Mutations in a minibinder against a BrnT family toxin

The starting design was a helical minibinder of 80 residues, modelled against a BrnT family toxin from Alphaproteobacteria.

Target sequence, possibly one domain of the protein: MARCGEVFDGATITIVDDRPDYGEVRNISIGHLDGRMVVVVWTPRGAARRIISMRKANDREQAFYSPRFR

Starting binder: SRRAGYRRLARRAKAILERADRMSREELLRAAEAFFRSLARVDGDPGDFGLDDDMRSLMRNRRNIPKILSYAVSYIEANA

Here is the predicted structure of the unmutated complex.
Amino acid sequence: MARCGEVFDGATITIVDDRPDYGEVRNISIGHLDGRMVVVVWTPRGAARRIISMRKANDREQAFYSPRFR
Amino acid sequence: SRRAGYRRLARRAKAILERADRMSREELLRAAEAFFRSLARVDGDPGDFGLDDDMRSLMRNRRNIPKILSYAVSYIEANA
Repeated sequence: MARCGEVFDGATITIVDDRPDYGEVRNISIGHLDGRMVVVVWTPRGAARRIISMRKANDREQAFYSPRFR
Repeated sequence: SRRAGYRRLARRAKAILERADRMSREELLRAAEAFFRSLARVDGDPGDFGLDDDMRSLMRNRRNIPKILSYAVSYIEANA
């Protein structure tokens, strides 16, 4: 989690995740860390981002989103 | 062919995107869901409908639908 902010130094795409079972609005950002596509869930905290989770994009996500980063 | 199917789908997604501001939320959601069902069929993987639980949930926020459709157009054009 210490390196999650580096994802936002490069290109990202962001989708709002307001599913009712969370009790809060979250953002899903897709970007890259060390050249690997990652999915970051976060919520705003003032001017900063509170990172909830980060994981590698699965094969379907990579195929679907990669053209957006070319 | 798959390529022809992709081209038809790209045109359909673009038409939805052009009209999105004039569609009700329900109309837009139904159009997007139908589009992704067709995309899954053209991809040739019946188990991969492009409408997993996460995607359906994200599309309940109508502001996400044009974003997700535009990403799908980029995907289609890269694979057509």

Binder helix 4 lay against the target's strands, with L58 on target I15, D17 and I28. Helix 5 reached from the strand backbone to a helical stretch, setting binder Y71, A72 and Y75 around target F64. Binder D48 and D54 formed salt bridges with target R60 and R19, respectively.

All structures and binding changes here were computed, not measured. Each candidate was made from, and compared with, the best design so far, called the parent.

Candidate 1. With Y75→M and A78→W, predicted binding went down sharply. In the parent, Y75 covered target A63 and F64, and A78 met target P67. The candidate had no reliable pose, so lost aromatic packing and crowding by tryptophan were only possible causes.

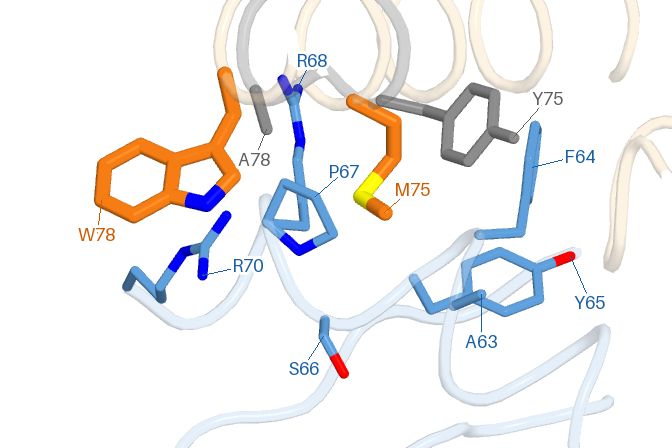
Y75→M and A78→W overlaid on the parent's pose near target A63, F64 and P67, with old side chains gray, new ones orange and target residues blue. The close-ups each come from a single predicted structure, whose polar contacts are dashed; a bond that most other predictions lack is treated as absent in the text.

Candidate 2. Modelling suggested that D48→T with L58→F greatly loosened binding. No dependable complex emerged. Threonine lacked the charge that had paired with target R60, and phenylalanine may have fitted poorly against target I15, D17 and I28.

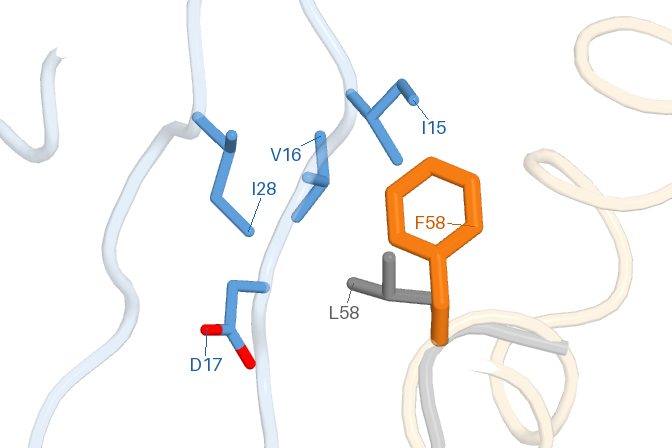
L58→F overlaid on the parent's pose, with target I15, D17 and I28.

Candidate 3. For D48→Y and A78→Y, computed affinity roughly matched the parent's, and the parent was kept. Y48 lost the salt bridge and only grazed target R60, while Y78 reached target R70 as well as P67. Either the bridge mattered little or the new packing offset its loss.

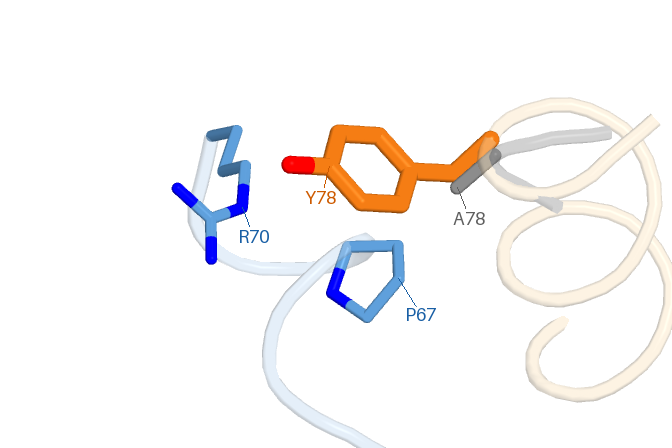
A78→Y with target P67 and R70.

Candidate 4. With L58→Y and N64→Y, predicted binding fell steeply. Binder N64 had hydrogen-bonded to the backbone of target V16 and, like binder L58, rested on target I15. Two large rings may have crowded this strand, though no trustworthy pose showed it.

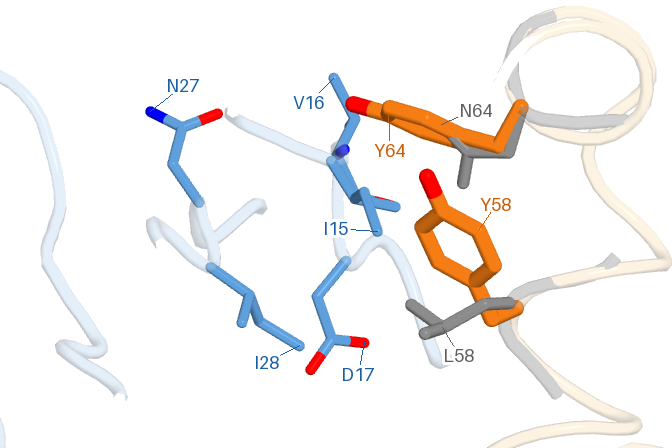
L58→Y and N64→Y overlaid on the parent's pose, with target I15, V16 and I28.

Candidate 5. The model indicated that I68→N with A72→S loosened binding severely. Binder A72 had sat on target F64, which binder I68 only brushed. The new placement was uncertain, but polar side chains plausibly suited this hydrophobic area, or the binder's own packing, less well.

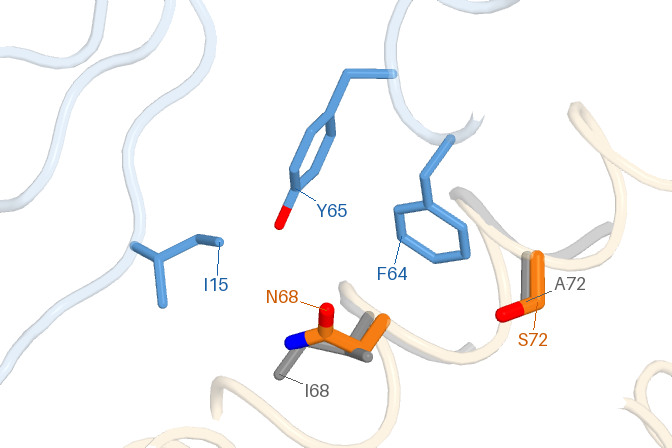
I68→N and A72→S overlaid on the parent's pose, with target I15, F64 and Y65.

Candidate 6. For L58→F and N64→Y, predicted affinity decreased greatly, with no settled pose. This was candidate 4 minus the hydroxyl at position 58, so that group alone could not explain the earlier loss. Bulk near target I15 remained a possible cause.

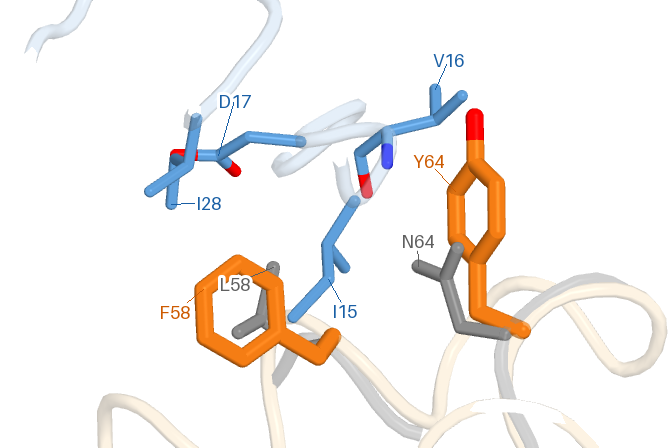
L58→F and N64→Y overlaid on the parent's pose, with target I15, V16 and I28.

Candidate 7. With S57→Y and A78→Q, modelled binding dropped far below the parent's. Binder position 57 left target R19 for D17 and R26, and Q78 added a hydrogen bond to target R70. Binder D54 traded target R19 for R55 and approached the like-charged target E61. This rearrangement may have cost more than the new bonds returned.

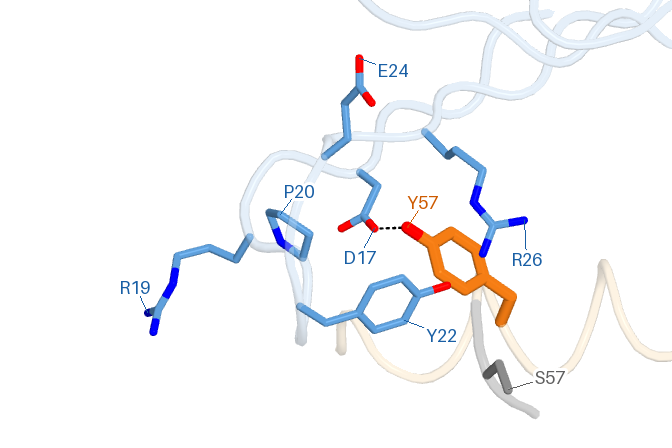
S57→Y with target D17, R19 and R26.

Candidate 8. The modelled complex suggested that D48→H with L58→Y greatly weakened binding. The binder sat differently, with H48 against target I28, E61 and Y65 instead of R60. Y58 kept target I15 and D17 but lost I28. The new arrangement was apparently a poor substitute for the original packing.

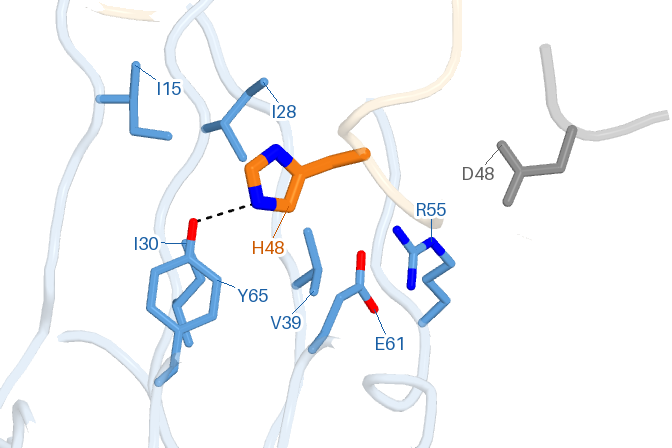
D48→H, with the parent overlaid on the new pose, near target I28, E61 and Y65.

Candidate 9. For L58→M and S74→W, computed affinity decreased sharply. Binder S74 had hydrogen-bonded to target R68, which a bulky indole might not reproduce, and methionine lacked leucine's branched shape. Without a credible pose, neither explanation could be checked.

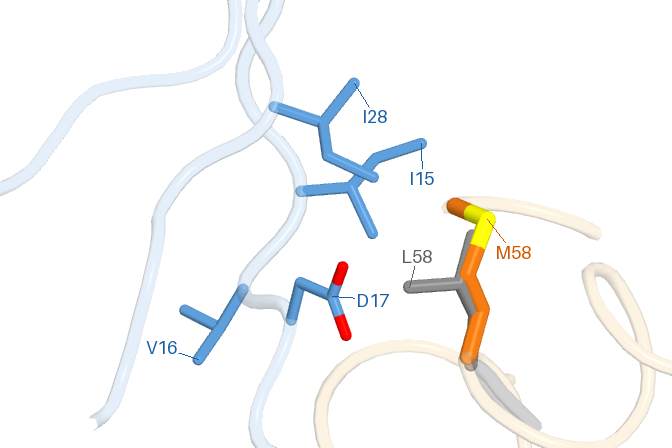
L58→M overlaid on the parent's pose, with target I15, D17 and I28.

Candidate 10. With F35→L and Y71→L, predicted binding went up, and this became the parent. L71 kept the tyrosine's contacts with target I13, F64, Y65 and R68 but released I15, while binder S70 gained a backbone hydrogen bond to target R68. The smaller side chain may have let helix 5 settle better. Position 35 had no consistent target contact before or after, but could have acted through the fold.

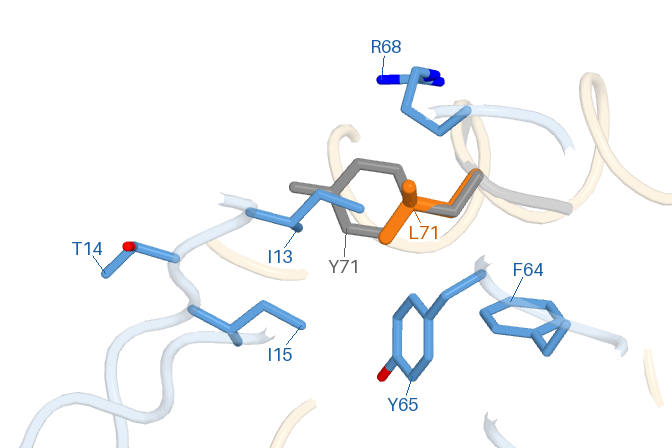
Y71→L with target I13, F64, Y65 and R68.

Candidate 11. Modelling suggested that N61→Y with A72→I loosened binding greatly. Y61 lay against target D18 and R19 without the asparagine's hydrogen bond to D18, and I72 still met target F64. The missing bond or the added bulk could have been responsible.

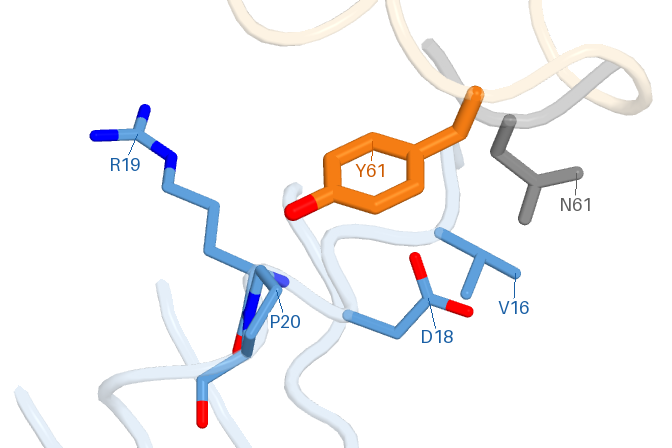
N61→Y with target D18 and R19.

Candidate 12. For L58→E and A72→S, predicted affinity fell far below the parent's. The binder could not be placed reliably. Both mutations made nonpolar contacts polar, and glutamate would have brought a negative charge beside target D17, I15 and I28, probably an unfavorable setting.

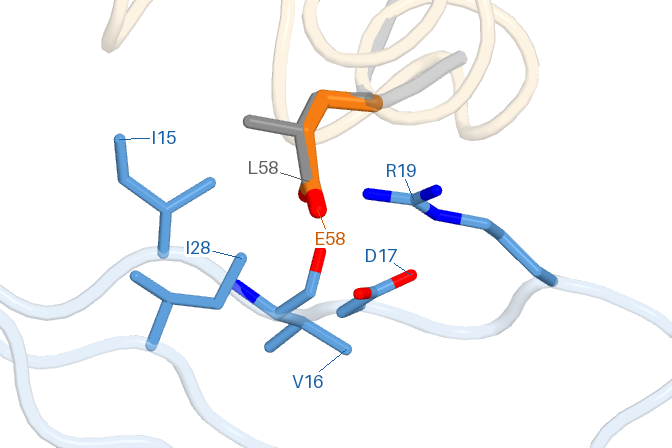
L58→E overlaid on the parent's pose, with target I15, D17 and I28.

Candidate 13. With L58→E and N61→Y, computed binding went down steeply, again without a clear pose. The pair removed both the leucine on the target's strands and the amide bonded to target D18. Each mutation had already appeared in a poorly ranked pair, but neither was tested alone.

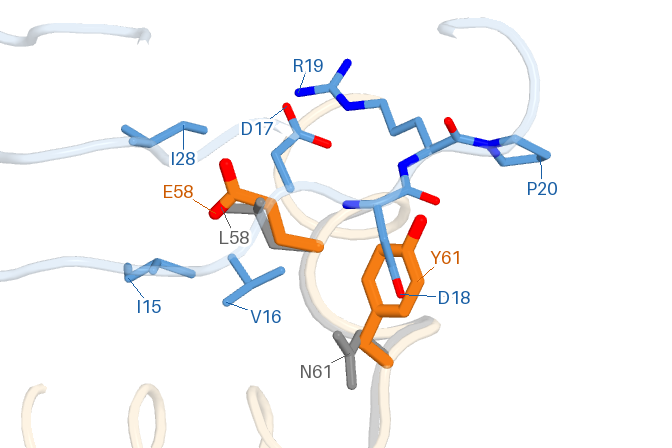
L58→E and N61→Y overlaid on the parent's pose, with target I15, D17, D18 and I28.

Candidate 14. The modelled complex indicated that D48→E with S74→P weakened binding severely. E48 lost the parent's backbone hydrogen bond to target R60, and binder positions 70 and 74 both lost their hydrogen bonds to target R68. Proline lacked serine's hydroxyl and may also have distorted helix 5.

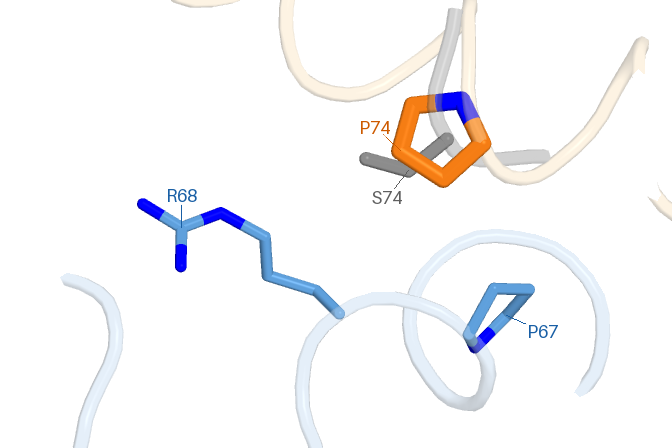
S74→P with target P67 and R68.

Candidate 15. For N61→M and A78→V, predicted affinity decreased. M61 spread over target D17, D18 and R19 without the hydrogen bond, while V78 stayed on target P67. Binder D54 and S57 both let go of target R19, and a new salt bridge from binder R63 to target D18 apparently did not compensate.

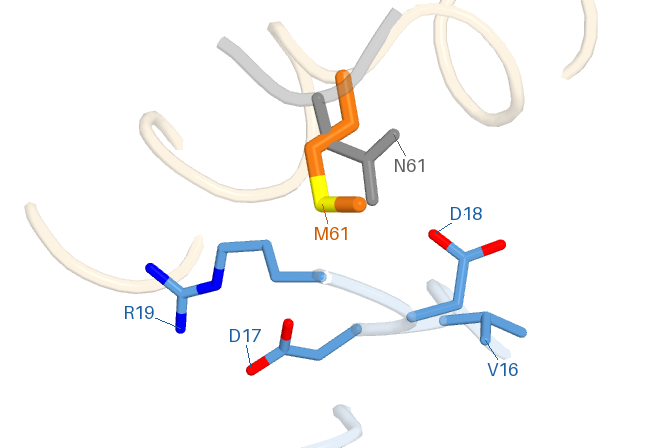
N61→M with target D17, D18 and R19.

Candidate 16. With G50→L and N79→R, predicted binding rose, and both were carried forward. L50 reached target F64 where glycine had made no lasting contact, and binder F36 came off that ring. Binder F49 gained target E61 and Y65, and binder D52 paired with target R60. Position 79 still had no stable contact, making leucine the likelier, though unproven, contributor.

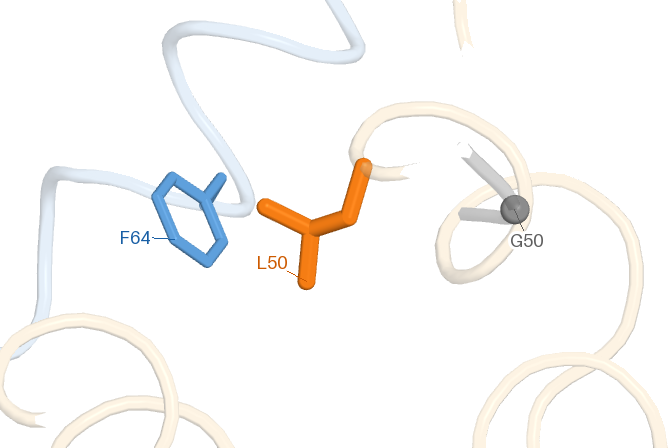
G50→L, with the parent overlaid on the new pose, beside target F64.

Candidate 17. The model suggested that P46→M with K67→L tightened binding, giving a new parent. Proline had scarcely reached target R60, whereas M46 covered target A63 and F64. L67 exchanged a hydrogen bond to the backbone of target T14 for packing on target I15. The added nonpolar contact may have outweighed the losses, which included binder D52's salt bridge.

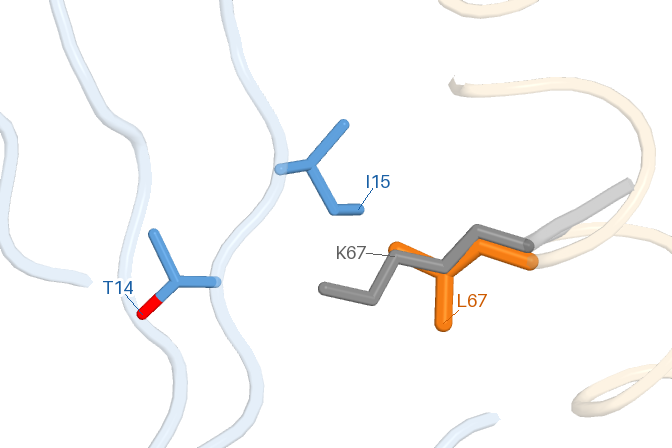
K67→L with target T14 and I15.

Candidate 18. For F49→R and S70→Q, computed affinity decreased. R49 formed a salt bridge with target E61 but gave up target F64. Q70 lost the serine's hydrogen bonds to target R68, as did binder S74. The new charge pair seemingly did not repay these losses.

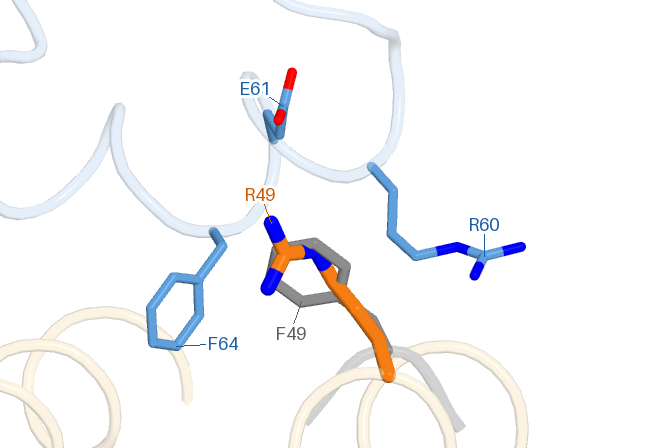
F49→R with target R60, E61 and F64.

The best design was candidate 17, carrying F35→L, P46→M, G50→L, K67→L, Y71→L and N79→R. It was predicted to bind far better than the start, with a confidently modelled interface.

Final binder: SRRAGYRRLARRAKAILERADRMSREELLRAAEALFRSLARVDGDMGDFLLDDDMRSLMRNRRNIPLILSLAVSYIEARA

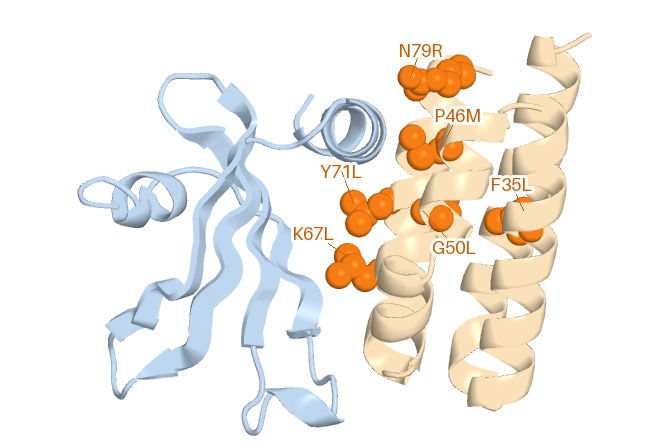
The final complex, with the target pale blue, the binder pale orange and side chains changed from the start as orange spheres.

Although paired mutations left individual contributions uncertain, the predictions favored hydrophobic cover on two target patches. Target F64 was surrounded by binder M46, F49, L50, L71 and Y75. On the strands, binder L58 and L67 covered target I15. The favored designs also kept small polar side chains at the edges: binder N61 on target D18, N64 on the target V16 backbone, D54 on target R19, and S70 and S74 on target R68.

The predictions disfavored every candidate that replaced binder L58, whether with an aromatic, flexible or charged residue. They also went against pairs that put bulk or proline at those polar positions, changed binder A72, or swapped the aromatic cover on target F64 for methionine or arginine.